Target, a DUF5348 domain-containing protein: MKIKFKSEYHMNEFAGINLGWSSHNKDLTLRYGMNPFEVEVDVTGWWWDTVDGDFTIHKAGEGIYFEIVVAS

Starting antibody Fv: VH: EVQLVQSGAEVKKPGSSVKVSCKASGGSFSDFVLSWVRQAPGQGLEWMGVIILFVDYTNYAQKFQGRVTITADESTSTAYMELSSLRSEDTAVYYCARLVMNLLTGSQEWYWGQGTLVTVSS VL: NFMLTQPHSVSESPGKTVTISCTRSSGSIRARPVQWYQQRPGSAPTTVIYDGFNRPSGVPDRFSGSIDSSSNSASLTISGLKTEDEADYYCQSLDPLTYQWVFGGGTKLTVL

Folding the sequences together gives this model.
């Protein structure tokens, strides 16, 4: 499944989540920017895991920053 | 408040089976994720397996594959771990641990039962 | 699968600060949040850090968690050490593909 940030505003908001304690979300935005990237849904359906294995997204809490992209 | 209450200590002979229960209270059962972990005397924590009830998923550590069965009864909010073909090295304290997810934030918190001592002696 | 490596033991004086490392052998430490458990002798483990840096109710703010992507590790930091902090500490993470739990080997903290 491919996803991308809804906008630069959403990307910047996502990058700031927990930044004082972890660089996870900031590093994700530096990796992909506004470009589409691939994720897999984990066994619970709670997480979107990047296919490179480096990052994860909380679907319920963080999914609002992204939109699903149909590959052409 | 999430609480996990486990069944009492058991003494077993080699070759028998044990079934430990873990009753959960509080939290939502619709997101029920529960692991079983054991600790032999003087040793570290060893993961045995997990049940994810709402997607009908179980997974076991390879070491216990074929000897362990993890089940849950939704009506009683109780999980079970059954270990068969017991050996003296299965003497350990057995813990259940439950994951509770905050669906608004995606945050996850783990809660532990009090432990159940299983002694296997010949 | 991956391993989480902790030092076997650490010690420090009351009032000082200690840091316990937890290094992931393969795959990213960022792939899932790290939990930290405290276990006093004869007791069940209790969570002191969940989701990487959050404290359960009742855990003092002198306990903190952090991630260092460059070393592929998590850390538990305990400041203002008290004798009651003497315990075994375990880190734990999750394999997102199989939902397997991976524990560190545990670290014995001695408060001298």
């Amino acid at each position: 499944m491919k996803i991308k940030f809804k906008s630069e505003y959403h990307m910047n908001e996502f990058a700031g989540i927990n930044l004082g304690w972890s660089s996870h979300n900031k590093d994700l935005t530096l990796r992909y920017g506004m470009n589409p990237f691939e994720v897999e849904v984990d066994v619970t359906g709670w997480w979107w895991d990047t296919v490179d294995g480096d990052f994860t997204i909380h679907k319920a809490g963080e999914g609002i920053y992204f939109e699903i992209v149909v590959a052409s | 408040e999430v609480q996990l209450v486990q069944s009492g200590a058991e003494v077993k002979k080699p070759g028998s089976s044990v079934k430990v229960s873990c009753k959960a209270s509080g939290g939502s059962f619709s997101d029920f994720v529960l692991s079983w972990v054991r600790q032999a005397p003087g040793q570290g924590l060893e993961w045995m397996g997990v049940i994810i009830l709402f997607v009908d998923y179980t997974n076991y550590a390879q070491k216990f594959q074929g000897r362990v069965t993890i089940t849950a009864d939704e009506s009683t909010s109780t999980a079970y771990m059954e270990l068969s073909s017991l050996r003296s090295e299965d003497t350990a304290v057995y813990y259940c641990a439950r994951l509770v997810m905050n669906l608004l934030t995606g945050s996850q918190e783990w809660y532990w039962g009090q432990g159940t001592l299983v002694t296997v002696s010949s | 699968n991956f391993m989480l490596t902790q030092p076997h033991s650490v010690s420090e004086s009351p009032g000082k600060t200690v840091t316990i490392s937890c290094t992931r052998s393969s795959g990213s430490i960022r792939a899932r949040p790290v939990q930290w458990y405290q276990q006093r002798p004869g007791s069940a483990p209790t969570t002191v850090i969940y989701d990487g840096f959050n404290r359960p109710s009742g855990v003092p703010d002198r306990f903190s968690g952090s991630i260092d992507s460059s070393s592929n590790s998590a850390s538990l930091t305990i400041s203002g050490l008290k004798t009651e902090d003497e315990a075994d500490y375990y880190c734990q993470s999750l394999d997102p593909l199989t939902y397997q739990w991976v524990f560190g080997g545990g670290t014995k903290l001695t408060v001298l």

Numbering is sequential along each chain. Binder residues carry the prefix VH or VL, and unprefixed residues belong to the target. All structures and effects on binding described here were computed by structure prediction, not measured in a laboratory.

At the starting site, VH met the loop residues Val43, Thr44 and Trp46 and the strand residues Trp47 and His58. VL shared part of this surface and extended to Asn18, Trp21, a helix bearing His24 and Asp27, and the acidic Asp42, Asp49 and Asp54.

## Variant 1

VH L104F replaced a leucine that grazed Gly61, and VL F53Y a phenylalanine lying against Asn18 and Trp21. Predicted binding was roughly preserved, and the starting design was retained. The tyrosine also reached Ser22, to no evident benefit, while VH Phe104 found no stable partner.

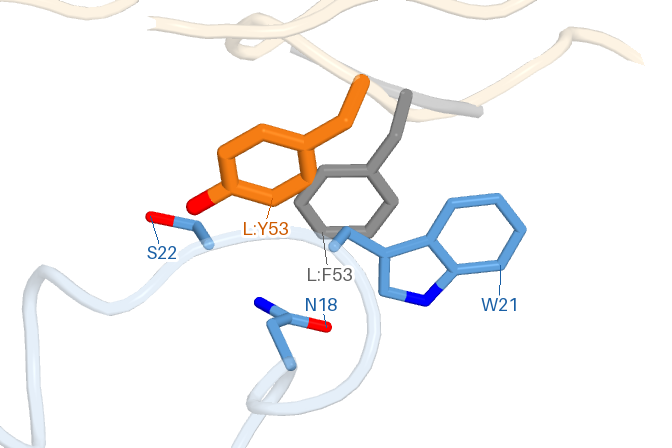
VL F53Y beside Asn18, Trp21 and Ser22, with the old side chain gray, the new one orange and target residues blue. In every panel, a dashed line is a polar contact in that particular model; some don't hold up in repeat predictions, and the text doesn't count them.

## Variant 2

VH D31Y replaced a CDR-H1 aspartate resting on Trp46. This binder was expected to bind less avidly than the starting design. It could not be placed reliably, so no contacts explain the loss, although the larger ring may have fitted poorly beside Trp46.

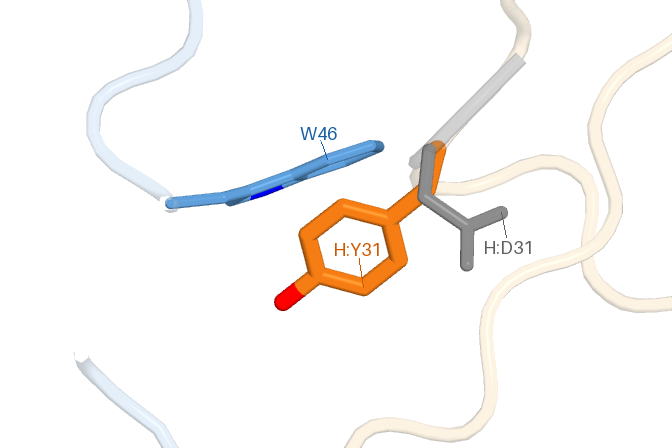
VH D31Y beside Trp46.

## Variant 3

VH F54S removed a ring contacting Thr44 and Trp46. VL R32Y removed an arginine that formed salt bridges with Asp42 and Asp49, lay against Trp47 and hydrogen-bonded to Thr56. The prediction was that binding went down, and the pair was dropped. The binding geometry was uncertain, and lost packing or lost charge pairing could have been responsible.

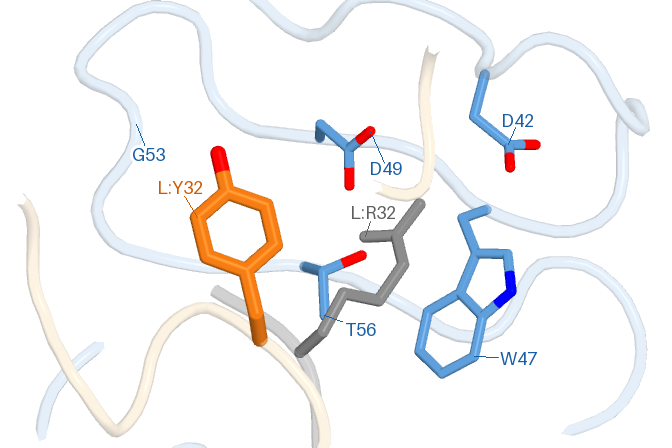
VL R32Y laid onto the earlier pose, near Asp42, Trp47, Asp49 and Thr56.

## Variant 4

VL R30Q replaced a CDR-L1 arginine that touched His24 and Phe55 and paired with Asp27, close to the target's Arg31. The predicted effect was much stronger binding, making this the best design so far. Glutamine kept the His24 contact and hydrogen-bonded to Asp27. Elsewhere, VL Arg32 settled against Thr56, and VL Tyr99 gained contact with Asp42 and a hydrogen bond to Thr44. The shorter, neutral amide plausibly satisfied Asp27 without bringing a positive charge near Arg31.

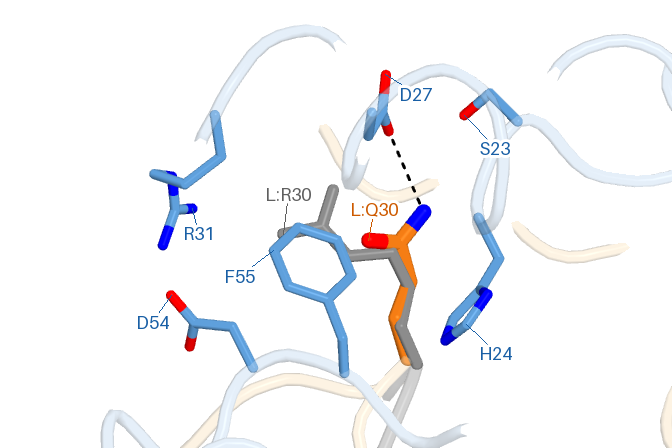
VL R30Q among His24, Asp27, Arg31 and Phe55.

## Variant 5

VL S28T and VL P96Y altered residues contacting Asp54 and Asp49, respectively. With both in place, the target was modelled as engaged far worse than by variant 4. No dependable pose emerged. Exchanging proline for a bulky tyrosine may have distorted CDR-L3, but neither replacement was tested alone.

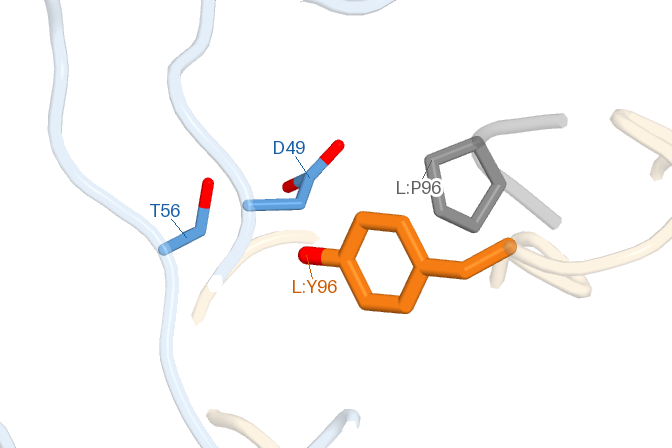
VL P96Y laid onto the earlier pose, near Asp49 and Thr56.

## Variant 6

VH F32L, M101H and G106S replaced, respectively, a residue without steady target contact, a methionine against Trp46, and a glycine whose backbone hydrogen-bonded to His58. Predicted binding was enhanced, and all three were carried forward. Histidine stayed against Trp46, while serine kept the His58 bond, touched Ala60 and hydrogen-bonded to the Gly61 backbone. Contacts from VH Asp31, VH Tyr57 and VL Pro96 receded. The gain could not be assigned to any one replacement.

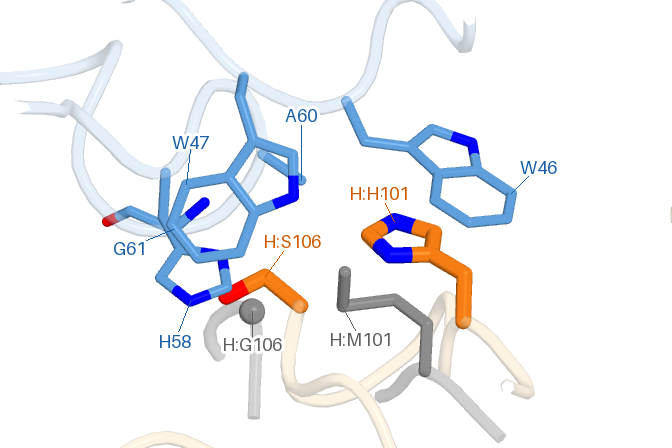
VH G106S and M101H with Trp46, Trp47, His58, Ala60 and Gly61.

## Variant 7

VL A31I enlarged an alanine that skimmed Asp49 and the stretch from Gly53 to Thr56. It came with VL F53Y, at Asn18 and Trp21, and VL P96K, where proline lightly touched Asp49. The binder was expected to bind far less avidly than variant 6. Its placement was unresolved. Since VL F53Y had been tolerated in variant 1, crowding by isoleucine or loss of the proline seemed likelier causes.

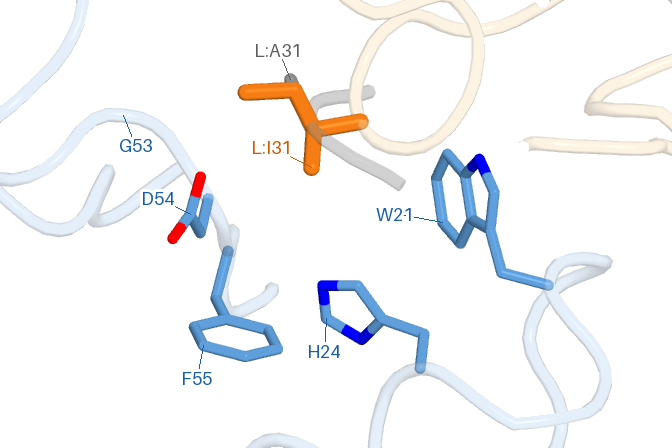
VL A31I with Trp21, His24, Gly53, Asp54 and Phe55.

## Variant 8

VL A31I, at the same lightly contacting alanine, was paired with VL R32H, at the arginine engaging Asp42, Asp49, Trp47 and Thr56. Computed binding was sharply down, and the pair was dropped. No reliable complex was obtained. Histidine, shorter and mostly neutral, probably could not bridge both aspartates, though isoleucine may also have contributed.

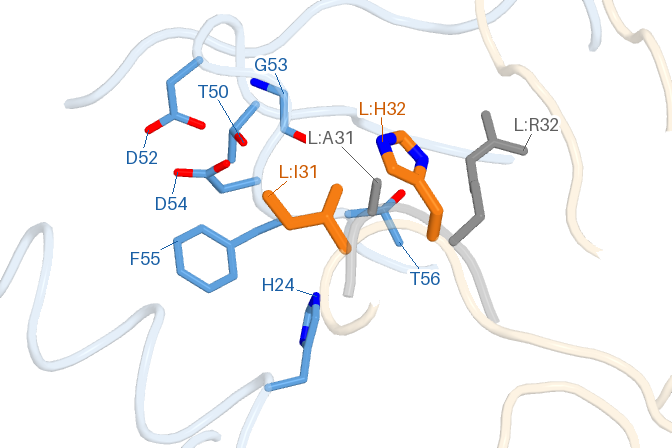
VL R32H and A31I laid onto the earlier pose, near Gly53, Asp54, Phe55 and Thr56.

## Variant 9

VH V33W and I52T changed residues contacting Trp46 and Thr44, respectively, while VL R32Q removed the charge facing Asp42 and Asp49. The predicted effect was much weaker binding, leaving variant 6 the best design so far. New contacts could not be established. Glutamine cannot form salt bridges, but disturbed VH packing was another plausible cause.

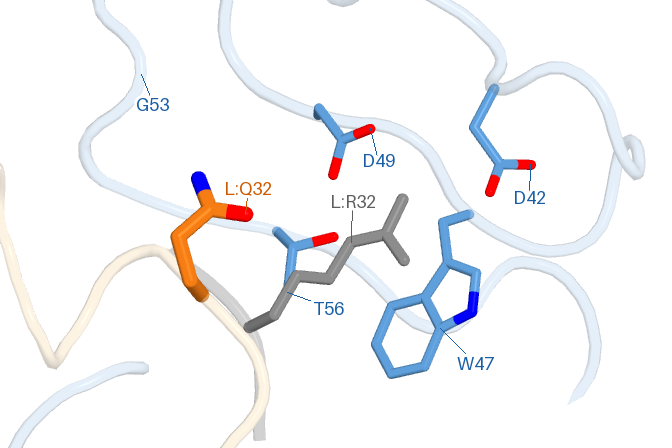
VL R32Q laid onto the earlier pose, near Asp42, Trp47, Asp49 and Thr56.

## Variant 10

VH F54R replaced the ring on Thr44 and Trp46, VL S28A the serine on Asp54, and VL P33V a proline on Trp47. With these in place, modelled engagement was far worse than for variant 6. The pose was uncertain. As in variant 3, losing VH Phe54 may have uncovered Trp46, although other replacements accompanied it both times.

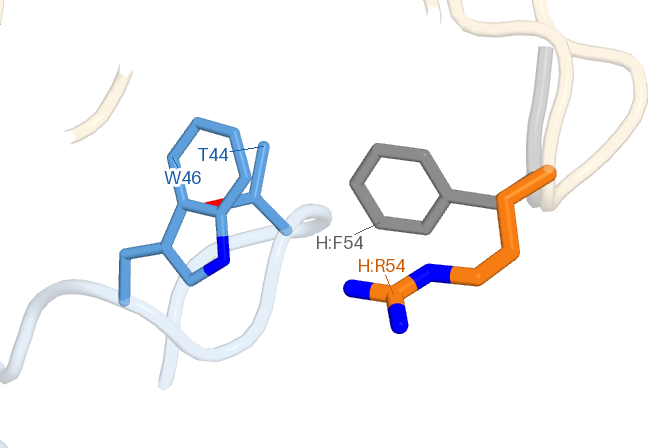
VH F54R laid onto the earlier pose, near Thr44 and Trp46.

## Variant 11

VH S106G removed the serine contacting His58, Ala60 and Gly61, and VH Q108E replaced a glutamine that lay against Trp47 and hydrogen-bonded to it. Predicted binding was enhanced, and this became the best design so far. Glycine retained only the His58 backbone bond, while glutamate kept both Trp47 interactions. VH His101 reached Trp47, VH Leu103 met Trp46 and VH Tyr57 regained Val43, although VL Tyr99 lost its Thr44 hydrogen bond. A carboxylate may accept the indole's hydrogen bond better than an amide, but the two replacements were not separated.

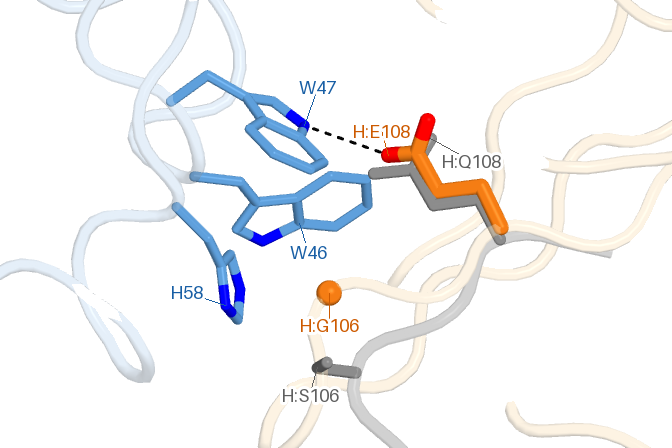
VH S106G and Q108E near Trp46, Trp47 and His58, with the old binder laid onto the new pose.

## Variant 12

VL Q30R restored arginine where glutamine touched His24 and hydrogen-bonded to Asp27. This binder was expected to bind less avidly than variant 11. Arginine recovered the Asp27 salt bridge and Phe55 contact but left His24, and VL Phe53 lost Asn18. Together with variant 4, this suggested that a compact neutral amide suited the helix better, even at the cost of a salt bridge.

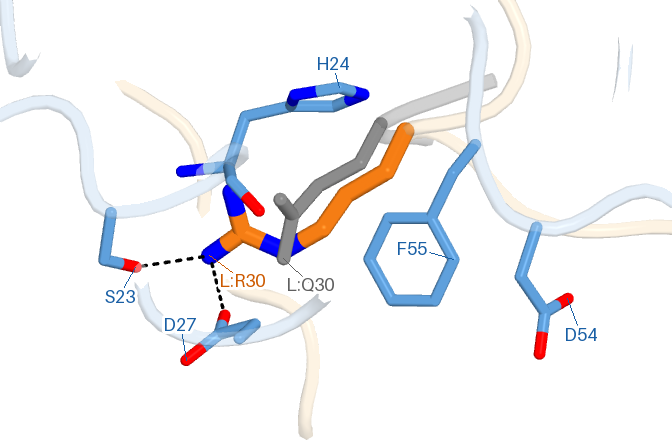
VL Q30R with His24, Asp27 and Phe55.

## Variant 13

VL F53S, P96S and Y99L replaced the ring on Asn18 and Trp21, the proline on Asp49, and a tyrosine that covered Asp42 to Thr44 and hydrogen-bonded to Asp42. Computed binding was far down, and none was kept. The model gave no trustworthy arrangement, possibly because two aromatic surfaces and a loop constraint were removed at once.

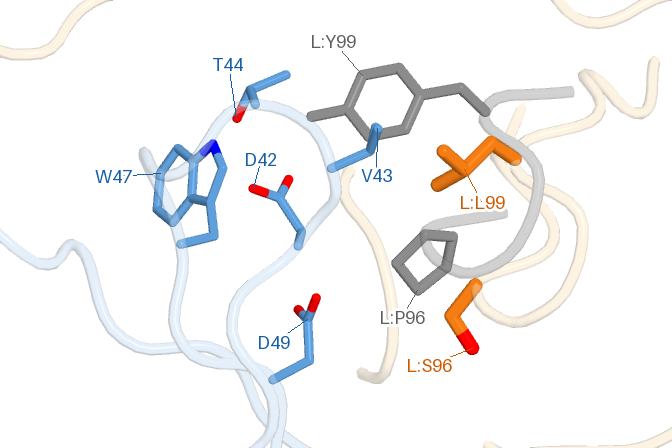
VL Y99L and P96S laid onto the earlier pose, near Asp42, Val43, Thr44 and Asp49.

## Variant 14

VH V55Y and T105Q enlarged residues that brushed Val43 and His58, respectively, and VL Q30Y replaced the glutamine at His24 and Asp27. The predicted effect was much weaker binding than for variant 11. The contacts were unresolved. Tyrosine may have been too bulky beside the helix, though the VH replacements could not be excluded.

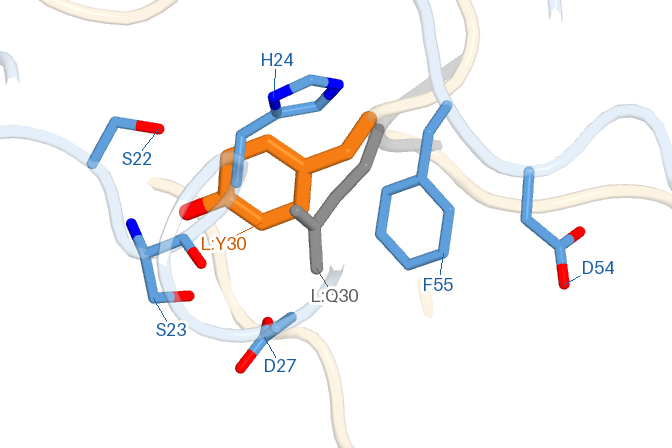
VL Q30Y laid onto the earlier pose, near His24, Asp27 and Phe55.

## Variant 15

VH H101E replaced a histidine that touched Trp46 and Trp47 and hydrogen-bonded to His58, and VL F53H changed the ring on Asn18 and Trp21. With both in place, the target was modelled as engaged far worse than by variant 11. Glutamate kept Trp46 and His58 but lost Trp47, and VL His53 hydrogen-bonded to Trp21 but lost Asn18. New contacts, from VH Leu99 to Trp46 and VL Ile67 to Trp21, did not compensate. More polar side chains perhaps covered the tryptophans less well.

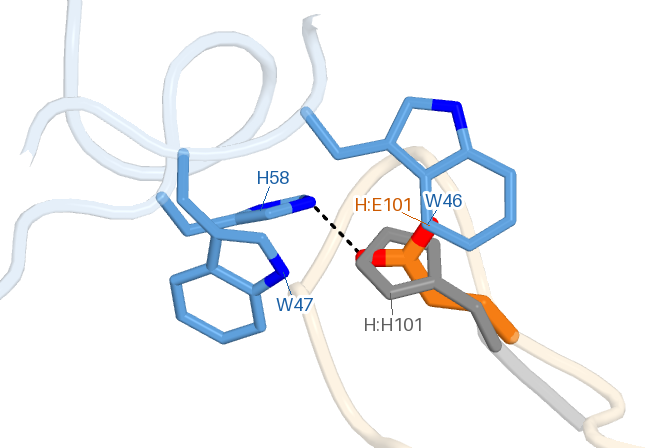
VH H101E with Trp46, Trp47 and His58.

## Final design and target preferences

Variant 11 was the overall best, with predicted binding far better than at the start. It carried VH F32L, M101H and Q108E, and VL R30Q.

Final Fv: VH: EVQLVQSGAEVKKPGSSVKVSCKASGGSFSDLVLSWVRQAPGQGLEWMGVIILFVDYTNYAQKFQGRVTITADESTSTAYMELSSLRSEDTAVYYCARLVHNLLTGSEEWYWGQGTLVTVSS VL: NFMLTQPHSVSESPGKTVTISCTRSSGSIQARPVQWYQQRPGSAPTTVIYDGFNRPSGVPDRFSGSIDSSSNSASLTISGLKTEDEADYYCQSLDPLTYQWVFGGGTKLTVL

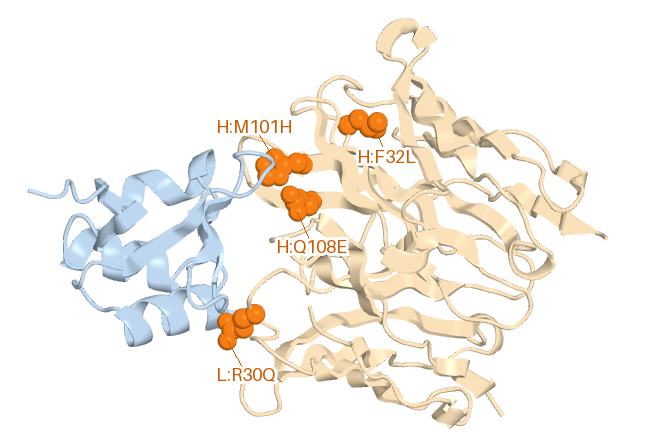
The final complex, with the target pale blue, the binder pale orange and side chains differing from the start as orange spheres.

The predictions favored nonpolar and ring-bearing side chains over Val43, Thr44, Trp46 and Trp47, supplied by VH Val33, Ile52, Phe54, Tyr57, His101 and Leu103 and by VL Tyr99, with VL Phe53 covering Trp21. The favored polar partners were VL Arg32 for Asp42 and Asp49, VH Glu108 for Trp47, and the VH Gly106 backbone for His58.

Single replacements gave the clearest guidance: the predictions preferred neutral glutamine to arginine at VL position 30, and aspartate to tyrosine at VH position 31. Less certainly, because replacements were combined, they argued against enlarging VL Ala31, making VH position 101 acidic, or removing VL Arg32, VL Pro96 or the interface aromatics.